# Editing an antibody Fv against an ArsR family regulator

The starting design was an antibody Fv modelled against an ArsR family transcriptional regulator from Actinomycetes. All structures and binding outcomes here were computed rather than measured.

Target sequence: MSADAVFAALGDPTRRHIVETLAAAPATATVLSKDLPMSRQAVAKHLAMLSAAELVSAERRGRETLYTLRLEPLREVTRWVETVGDEWADRLSRLERAIRD

Starting design: VH: QVQLQQPGAELVKPGASVKLSCKASGYGSEDAWMNWVKQRPGQGLEWIGNIFPPFGTIHYNEKFKNKATLTVDTSSSTAYMQLSSLTSDDSAVYYCANFGPFSFYWGQGTLVTVSA VL: DIVMTQAAPSVPVTPGESVSISCRSSKSLLVLPSSSLLYWFLQRPGQSPQLLIYRATNRASGVPDRFSGSGSGTAFTLRISRVEAEDVGVYYCLQIFEYPYTFGAGTKLELK

A model of the two together, with the target as the first chain:
């Protein structure tokens, strides 16, 4: 799973809202659509995009599909962001000391 | 809107088992994880595990893996936790808690007293 | 396991005062920049716990606006403005970022 795929999937505010909601509990597209100003089919499209980025998993039982948040890809992005952030903080600190001298 | 009904108390003997019930009602209760939490008198909260009734998926805190067994009866909307090989350390209030997309509902708790 | 630390076991308060209760996690609970998997509960004497704040900053339905949550990642604060007598009890933080779910040891709010 690439960080690029995760960033692309999370570029949309609706998909970020869905992620936050699923962090609390698994949910169906029907449950998610009650809180969003869009059709169940539009919500299902967002869930498909999240699935393709491996941010959600889907489990069918009868006519329902239960979506569950997968945290591991998010942890990978968080680690990457922390690594980049630490490098820039270090660079800025070294530069600040050099300018003062 | 979710209500969780638990019996008030259970008195049991050391070495026995007890099966605690938690009957769920209300909108959305069937789509939520049922969690179980232990609280000894005057002490903090300790998570035991959870079960997702529609799929039967279960997660246990390793500490309780050999003590607690979680089940559900979907026809009666009732979750169960069986506690085995009871000792005085098992004397506590046991809560069920229903975990939904927007809220976390608690039962009133069952006081389990392990006494000879 | 993620350790949740509430450093103060109790906080005395006079009604009408504002108070803050701290919770720290041994690991970041961050899911998204605005969302950490941290929950606050109040347990009043003789009662079961009641949800106050979900995902670090969101007030649960029916919770008065004098309760607010802040923080992200590893450090979290519950603020109670204008404390009332009914706010007496033990406040717990809970993480659901990874199994096993773990609670802080609790902070008891006591009237002076």
């Amino acid at each position: 799973m690439s960080a690029d795929a995760v960033f692309a999937a999370l570029g949309d505010p609706t998909r970020r809202h869905i992620v936050e909601t699923l962090a609390a509990a698994p949910a169906t597209a029907t449950v998610l659509s009650k809180d969003l100003p869009m059709s169940r089919q539009a919500v299902a499209k967002h869930l498909a995009m999240l699935s393709a980025a491996e941010l959600v998993s889907a489990e069918r039982r009868g006519r329902e599909t239960l979506y569950t948040l997968r945290l591991e890809p998010l942890r990978e992005v968080t680690r990457w962001v922390e690594t980049v952030g630490d490098e820039w903080a270090d660079r800025l600190s070294r530069l600040e000391r050099a300018i003062r001298d | 809107q979710v209500q969780l009904q638990q019996p008030g108390a259970e008195l049991v003997k050391p070495g026995a088992s007890v099966k605690l019930s938690c009957k769920a009602s209300g909108y959305g209760s069937e789509d939520a994880w049922m969690n179980w939490v232990k609280q000894r008198p005057g002490q903090g909260l300790e998570w035991i595990g959870n079960i997702f009734p529609p799929f039967g998926t279960i997660h246990y805190n390793e500490k309780f893996k050999n003590k607690a067994t979680l089940t559900v009866d979907t026809s009666s909307s009732t979750a169960y936790m069986q506690l085995s090989s009871l000792t005085s350390d098992d004397s506590a209030v046991y809560y069920c808690a229903n975990f939904g997309p927007f809220s976390f509902y608690w039962g009133q708790g069952t006081l389990v007293t392990v006494s000879a | 396991d993620i350790v949740m630390t509430q450093a103060a076991p109790s906080v005395p308060v006079t009604p009408g005062e504002s108070v803050s209760i701290s919770c720290r996690s041994s690991k970041s609970l961050l899911v998204l920049p605005s969302s950490s998997l941290l929950y606050w509960f109040l347990q009043r004497p003789g009662q079961s716990p009641q949800l106050l704040i979900y995902r670090a900053t969101n007030r649960a339905s029916g919770v008065p606006d004098r309760f607010s949550g802040s923080g992200s990642g590893t450090a979290f604060t519950l603020r109670i403005s204008r404390v009332e007598a009914e706010d007496v009890g033990v406040y717990y933080c809970l993480q659901i970022f990874e199994y096993p779910y773990t609670f802080g040891a609790g902070t008891k709010l006591e009237l002076k």

The prefixes H: and L: mark the binder's heavy and light chains, and unprefixed residues belong to the target. Numbering is sequential along each chain.

The light chain lay along a target helix. In CDR-L1, L:Leu32 rested against Arg16, Val19 and Glu20, L:Leu37 against Ala23, and L:Val31 against Leu71. L:Ser35 and, from CDR-L2, L:Arg55 also touched Glu20. In CDR-L3, L:Ile96 met Ala24 and L:Phe97 met Arg75, which formed a salt bridge with L:Glu98 and lay near the like-charged L:Lys27.

On the heavy chain, H:Trp33 touched the loop residue Pro26. H:Phe52 and H:Phe55 shared the strand residue Leu66, and H:Phe55 also reached Arg61. CDR-H3 placed H:Pro101 against Thr21 and H:Phe102 against Asp35.

## Candidate 1

The binder with L:Val31Thr, L:Leu37Phe and L:Phe97Asp was predicted to underperform its parent, the starting design, by a wide margin. The original hydrophobic side chains had touched Leu71, Ala23 and Arg75, respectively. No reliable pose emerged, so the cost of added polarity could not be separated from that of added bulk.

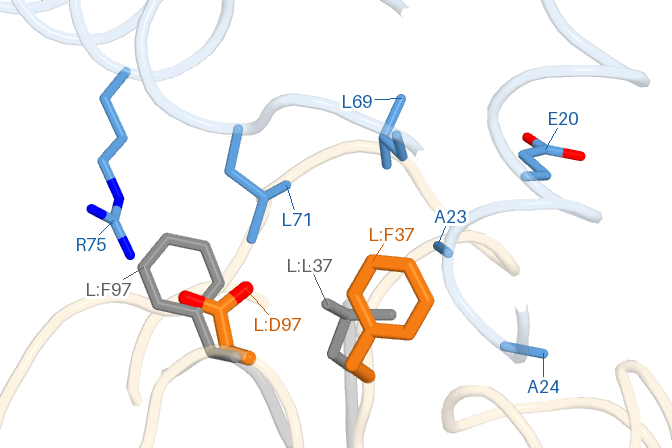
L:Leu37Phe and L:Phe97Asp are overlaid on the parent's pose near Ala23 and Arg75, with old side chains gray, new ones orange and target residues blue. In every panel, a dashed line is a polar contact in that particular model; the text follows the consensus of the predictions, so the two can differ.

## Candidate 2

The L:Arg55Glu and L:Glu98Asp substitutions sharply reduced predicted affinity. The first put a negative charge where arginine had touched Glu20, and the second shortened the salt-bridge partner of Arg75. Repulsion and lost reach were plausible causes, although the binder could not be placed with confidence.

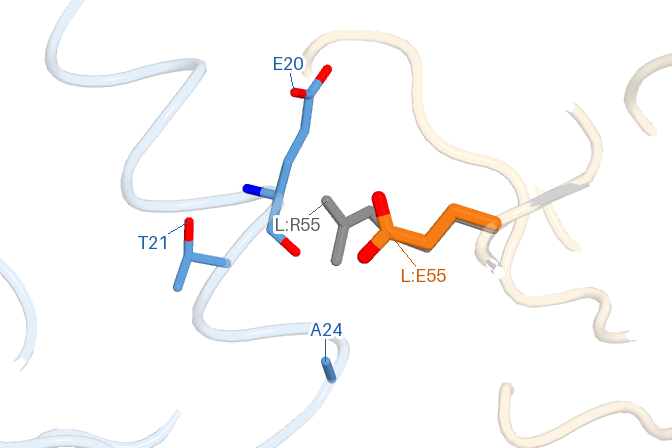
L:Arg55Glu is overlaid on the parent's pose beside Glu20, Thr21 and Ala24.

## Candidate 3

Under H:Pro54Thr and H:Phe99Arg, predicted binding was improved. Neither old residue had made steady contact. H:Thr54 in CDR-H2 now lay against Arg61 and Leu66, while H:Arg99 in CDR-H3 gave the Ala24 backbone a hydrogen bond that a phenyl ring cannot supply. Either could have helped.

Elsewhere, H:Asp31 reached Leu66, H:Phe52 replaced H:Trp33 on Pro26, and L:Lys27 no longer sat near Arg75. This candidate became the parent.

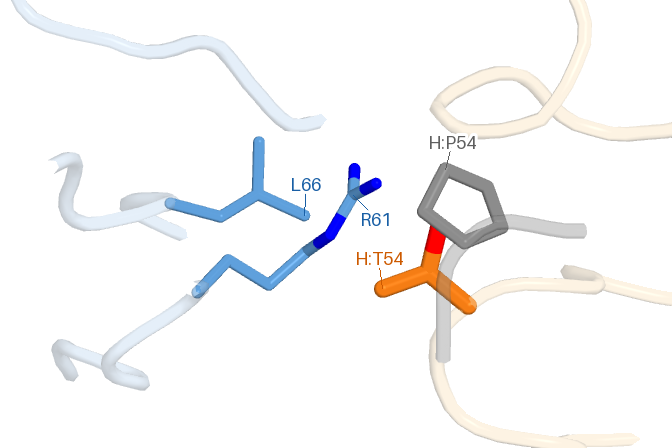
H:Pro54Thr is shown with Arg61 and Leu66.

## Candidate 4

The binder with H:Arg99Tyr, L:Leu32Ala and L:Tyr39Ile fell far below the parent in predicted binding. It had no dependable pose. Alanine probably could not span Arg16, Val19 and Glu20 as leucine had, and the hydrogen bond to Ala24 was also at risk. L:Tyr39 had only grazed Ala24.

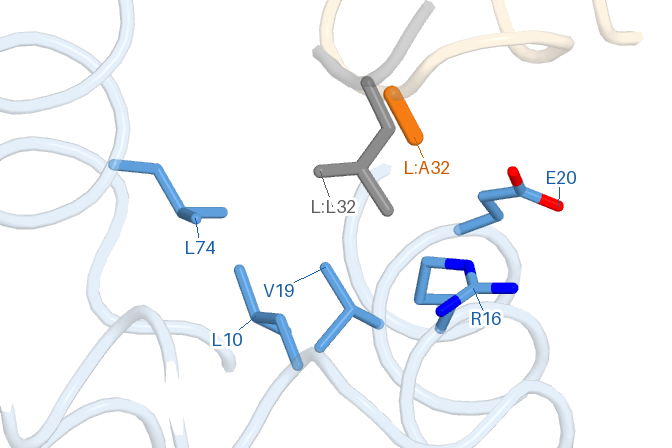
L:Leu32Ala is overlaid on the parent's pose among Arg16, Val19 and Glu20.

## Candidate 5

The H:Asp31Asn, H:Arg99Gln and H:Phe102Leu substitutions enhanced predicted affinity. H:Asn31 in CDR-H1 stayed on Leu66 but gave up a salt bridge with Arg61. H:Gln99 kept the bond to the Ala24 backbone, suggesting that a neutral donor sufficed. H:Leu102 retained Thr21 and Asp35 while releasing Val31, and H:Pro101 gained contact with Thr21.

These contacts did not clearly explain the gain. All three edits were carried forward.

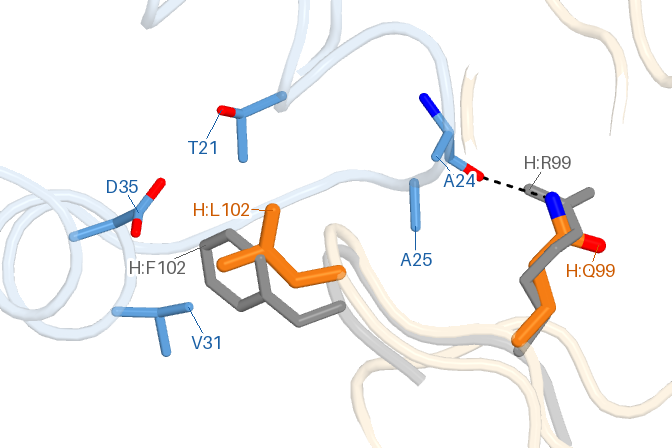
H:Phe102Leu and H:Arg99Gln are shown with Thr21, Ala24, Val31 and Asp35.

## Candidate 6

Under H:Phe55Met and L:Ile96Phe, modelled binding was impaired. The ring of H:Phe55 had covered Pro26, Glu59 and Leu66, whereas methionine reached only Leu66. L:Phe96 lost isoleucine's contact with Ala24. Both replacements were hydrophobic, so shape probably mattered, and neither was kept.

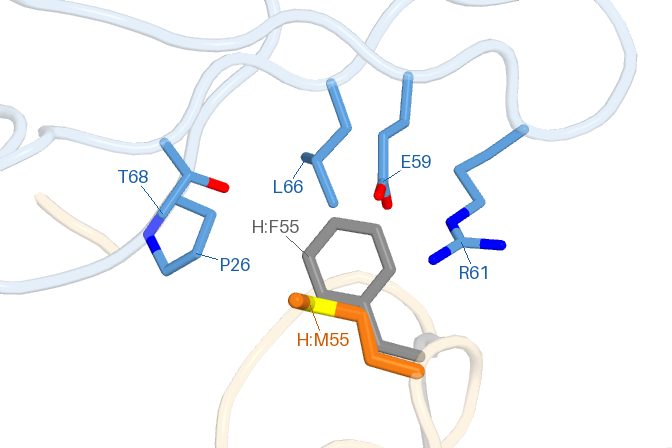
H:Phe55Met is shown with Pro26, Glu59, Arg61 and Leu66.

## Candidate 7

The binder with H:Phe55Tyr, H:Pro101Tyr and L:Leu32Ile was predicted to trail the parent badly. The edits added a hydroxyl near Glu59 and Leu66, replaced a compact proline against Thr21 and Ala27, and moved a side-chain branch beside Val19. Any could have disturbed the fit, but the pose was too uncertain to tell.

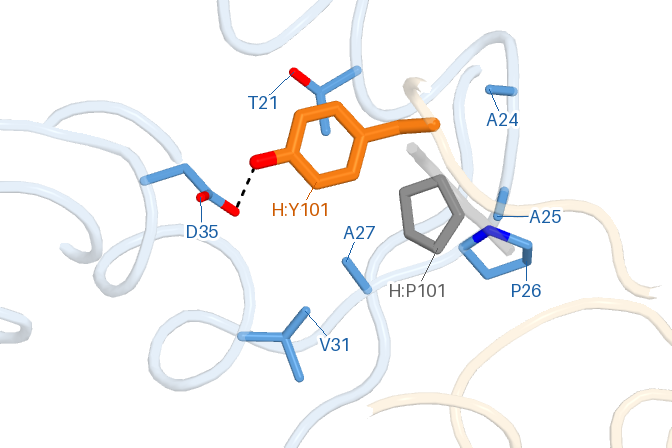
H:Pro101Tyr is shown with Thr21, Ala27 and neighbouring target residues.

## Candidate 8

The H:Phe52Thr, L:Leu37Ile and L:Tyr39Asp substitutions greatly lowered computed affinity, leaving no trustworthy pose. Threonine offered less surface than the ring that had covered Pro26 and Leu66. The light-chain edits changed shape and introduced charge near Ala23 and Ala24, whose methyl groups could do little to stabilise a carboxylate.

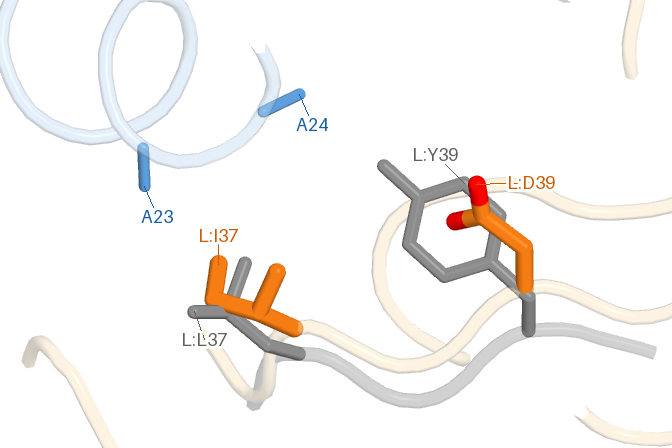
L:Leu37Ile and L:Tyr39Asp are shown with Ala23 and Ala24.

## Candidate 9

Under H:Phe52Trp, L:Ser28Tyr and L:Phe97Trp, predicted binding was severely impaired. H:Trp52 still touched Pro26 and Leu66, while L:Tyr28 and L:Trp97 reached Glu82 and Thr78 from positions without steady contact in the parent. However, H:Thr54 lost Arg61 and H:Phe55 lost Pro26. The larger ring may have displaced its CDR-H2 neighbours.

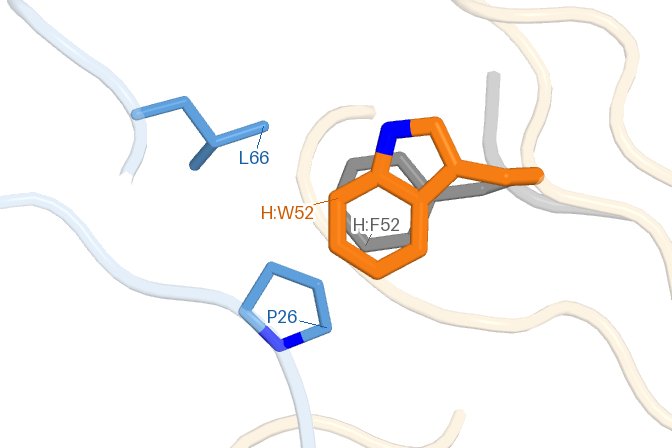
H:Phe52Trp is shown with Pro26 and Leu66.

## Candidate 10

The binder with H:Tyr27Phe, L:Leu30Gln and L:Ser34Gly was predicted to outbind the parent. In CDR-H1, tyrosine had brushed Thr30, Val31 and Lys34, and phenylalanine brushed only the latter two. Neither L:Leu30 nor L:Gln30 made steady contact, and L:Gly34 gave up a hydrogen bond to Glu20.

The contacts did not explain the improvement, though an effect on CDR-L1 conformation was possible. All three edits passed into the new parent.

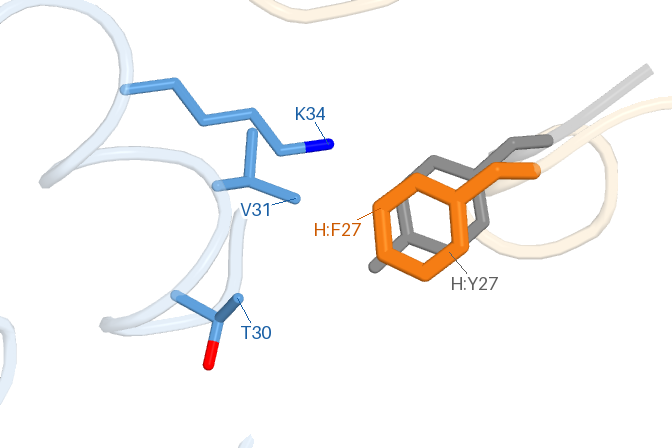
H:Tyr27Phe is shown with Thr30, Val31 and Lys34.

## Candidate 11

The H:Phe52Leu, L:Leu32Asp and L:Ser35Glu substitutions cut predicted affinity steeply. Both light-chain positions had touched Glu20, so making them acidic probably caused repulsion. The aromatic ring against Pro26 and Leu66 was also removed. Without a reliable pose, neither explanation could be checked.

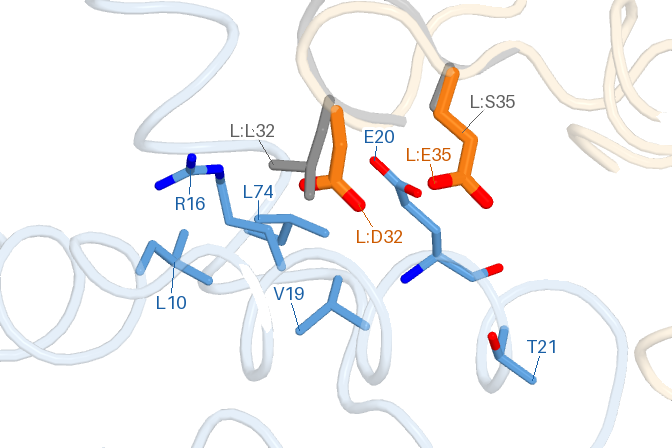
L:Leu32Asp and L:Ser35Glu are overlaid on the parent's pose near Arg16, Val19 and Glu20.

## Candidate 12

Under H:Leu102Asn and L:Leu37Glu, computed binding was much weaker, and the binder adopted a different pose. H:Asn102 lost leucine's contacts with Thr21 and Asp35, while L:Glu37 left Ala23 and merely grazed Ala25. Polar groups are costly to strip of water, which may have made them poor substitutes for these leucines.

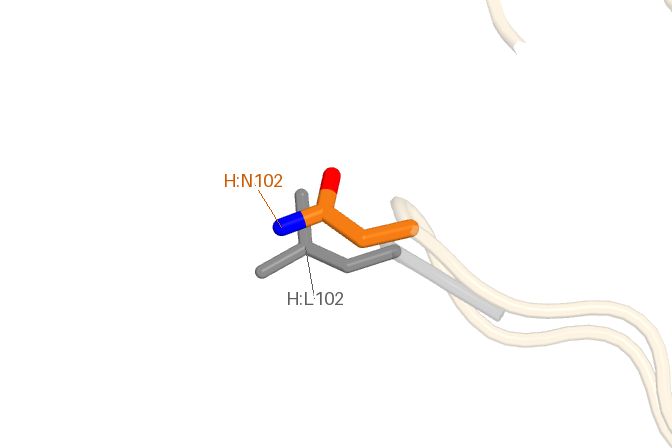
H:Leu102Asn is shown with the parent laid onto the candidate's pose.

## Candidate 13

The binder with H:Phe52Tyr, H:Leu102Met and L:Arg55Asp was predicted to underperform the parent greatly. The pose changed, with H:Tyr52 meeting Glu20 and Ala23 instead of Pro26 and Leu66. H:Met102 and L:Asp55 had no steady contacts. As in candidate 2, an acid replacing L:Arg55 may have been repelled by Glu20.

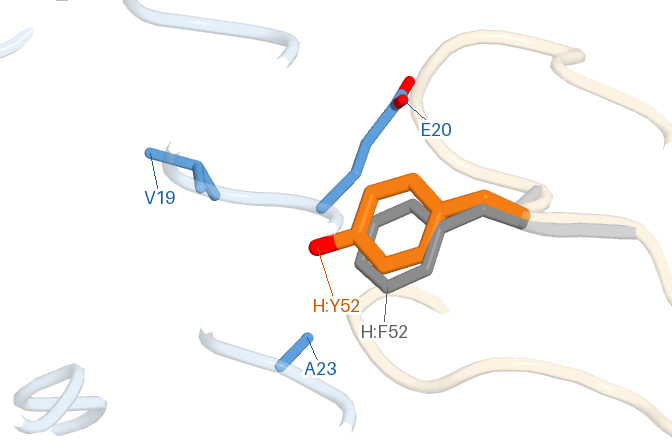
H:Phe52Tyr is shown near Val19, Glu20 and Ala23, with the parent laid onto the candidate's pose.

## Candidate 14

The H:Phe27Ala and L:Leu32Arg substitutions strongly reduced modelled affinity. L:Arg32 formed a salt bridge with Glu20, but lost leucine's contact with Val19 and brought positive charge close to Arg16. H:Ala27 lost the ring's faint contacts, while H:Pro101 gained Ala25 and Val31. Repulsion and poorer hydrophobic packing may have outweighed the additions.

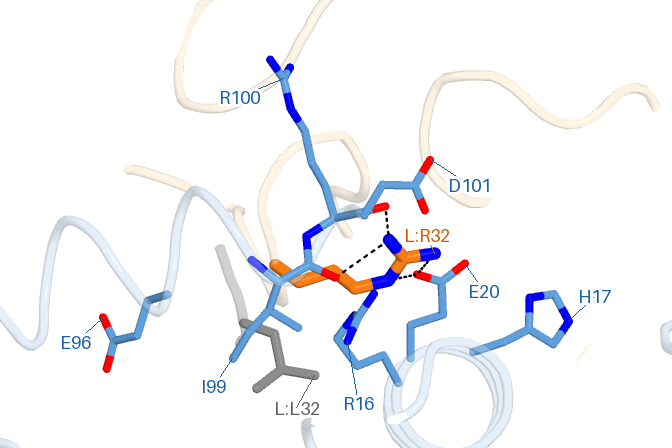
L:Leu32Arg is shown with Arg16, His17 and Glu20.

## Candidate 15

Under H:Leu102Tyr, L:Ser35Pro and L:Leu37Phe, predicted binding was heavily impaired, and the pose was uncertain. Aromatic rings may have crowded the sites where leucines had met Thr21, Asp35 and Ala23. Proline could also have distorted CDR-L1 where serine had touched Glu20.

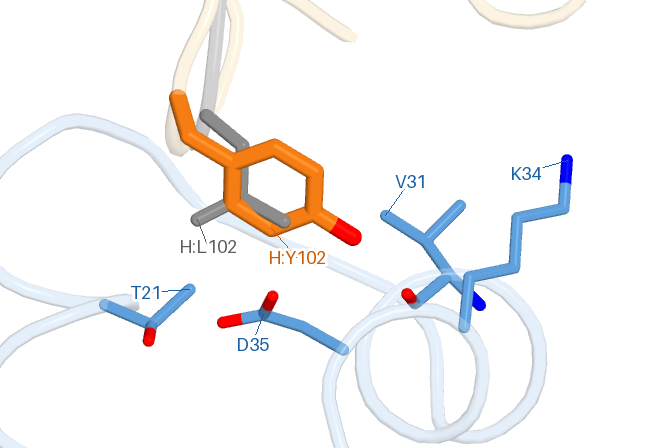
H:Leu102Tyr is overlaid on the parent's pose near Thr21, Val31, Lys34 and Asp35.

## Candidate 16

The binder with H:Phe55Ile, L:Ser35Pro and L:Ile96Thr was expected to bind far less well than the parent. No convincing pose emerged. Isoleucine probably could not match the ring's spread across Pro26, Glu59, Arg61 and Leu66. Threonine offered Ala24 less nonpolar surface, and proline again restricted the loop beside Glu20.

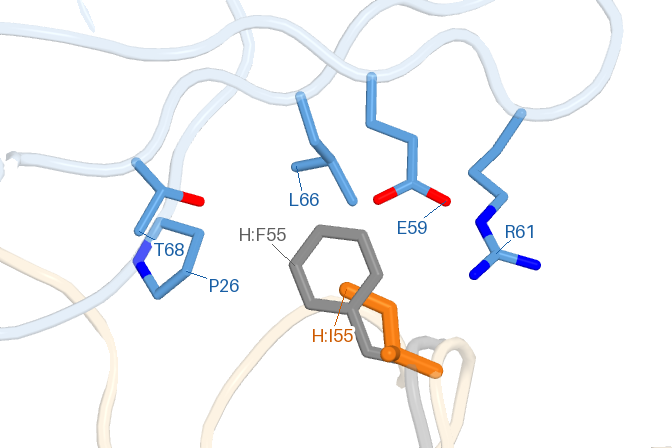
H:Phe55Ile is overlaid on the parent's pose near Pro26, Glu59, Arg61 and Leu66.

## Candidate 17

The L:Val31Leu, L:Leu32Tyr and L:Ser35Arg substitutions reduced predicted affinity. L:Leu31 exchanged Ala23 for Leu71, Leu74 and a backbone hydrogen bond to Thr78. L:Tyr32 kept leucine's contacts and added hydrogen bonds to Glu20 and the Arg16 backbone. Salt bridges joined L:Arg35 to Glu20 and L:Arg55 to Asp35.

These richer contacts did not explain the decline, though burying polar groups may have carried a cost. The parent was retained.

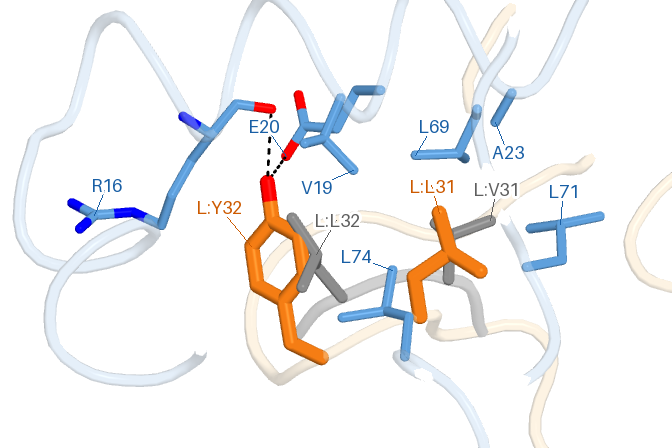
L:Leu32Tyr and L:Val31Leu are shown with Arg16, Glu20, Ala23, Leu71 and Leu74.

## The final design and what the target favored

Candidate 10 was the best design, with far better predicted binding than the start and a confidently modelled interface. It carried H:Tyr27Phe, H:Asp31Asn, H:Pro54Thr, H:Phe99Gln, H:Phe102Leu, L:Leu30Gln and L:Ser34Gly.

Final design: VH: QVQLQQPGAELVKPGASVKLSCKASGFGSENAWMNWVKQRPGQGLEWIGNIFPTFGTIHYNEKFKNKATLTVDTSSSTAYMQLSSLTSDDSAVYYCANQGPLSFYWGQGTLVTVSA VL: DIVMTQAAPSVPVTPGESVSISCRSSKSLQVLPGSSLLYWFLQRPGQSPQLLIYRATNRASGVPDRFSGSGSGTAFTLRISRVEAEDVGVYYCLQIFEYPYTFGAGTKLELK

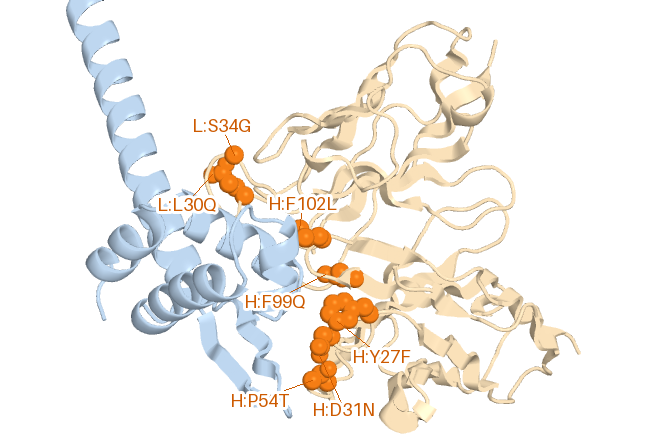
The final complex is shown with the target pale blue, the binder pale orange and side chains that differ from the start as orange spheres.

Because edits always came in groups, each positional preference remained an inference. Along the target helix, the predictions favored aliphatic side chains: L:Leu32 across Arg16, Val19 and Glu20, L:Val31 and L:Leu37 on Ala23, and L:Ile96 on Ala24. Beside Glu20, they favored the small L:Ser35 and the basic L:Arg55.

Over Pro26 and the strands, they favored phenyl rings at H:Phe52 and H:Phe55, supported by H:Thr54 on Arg61 and Leu66 and by H:Asn31, which hydrogen-bonded to Glu64 in the final model. In CDR-H3, they favored a donor such as H:Gln99 for the Ala24 backbone, with compact, nonpolar H:Pro101 and H:Leu102 against Thr21.

The predictions argued against acids near Glu20 or the Ala23 and Ala24 patch, either charge in place of L:Leu32, and proline in place of L:Ser35. They also favored preserving the existing fit over enlarging side chains, even when larger ones added contacts.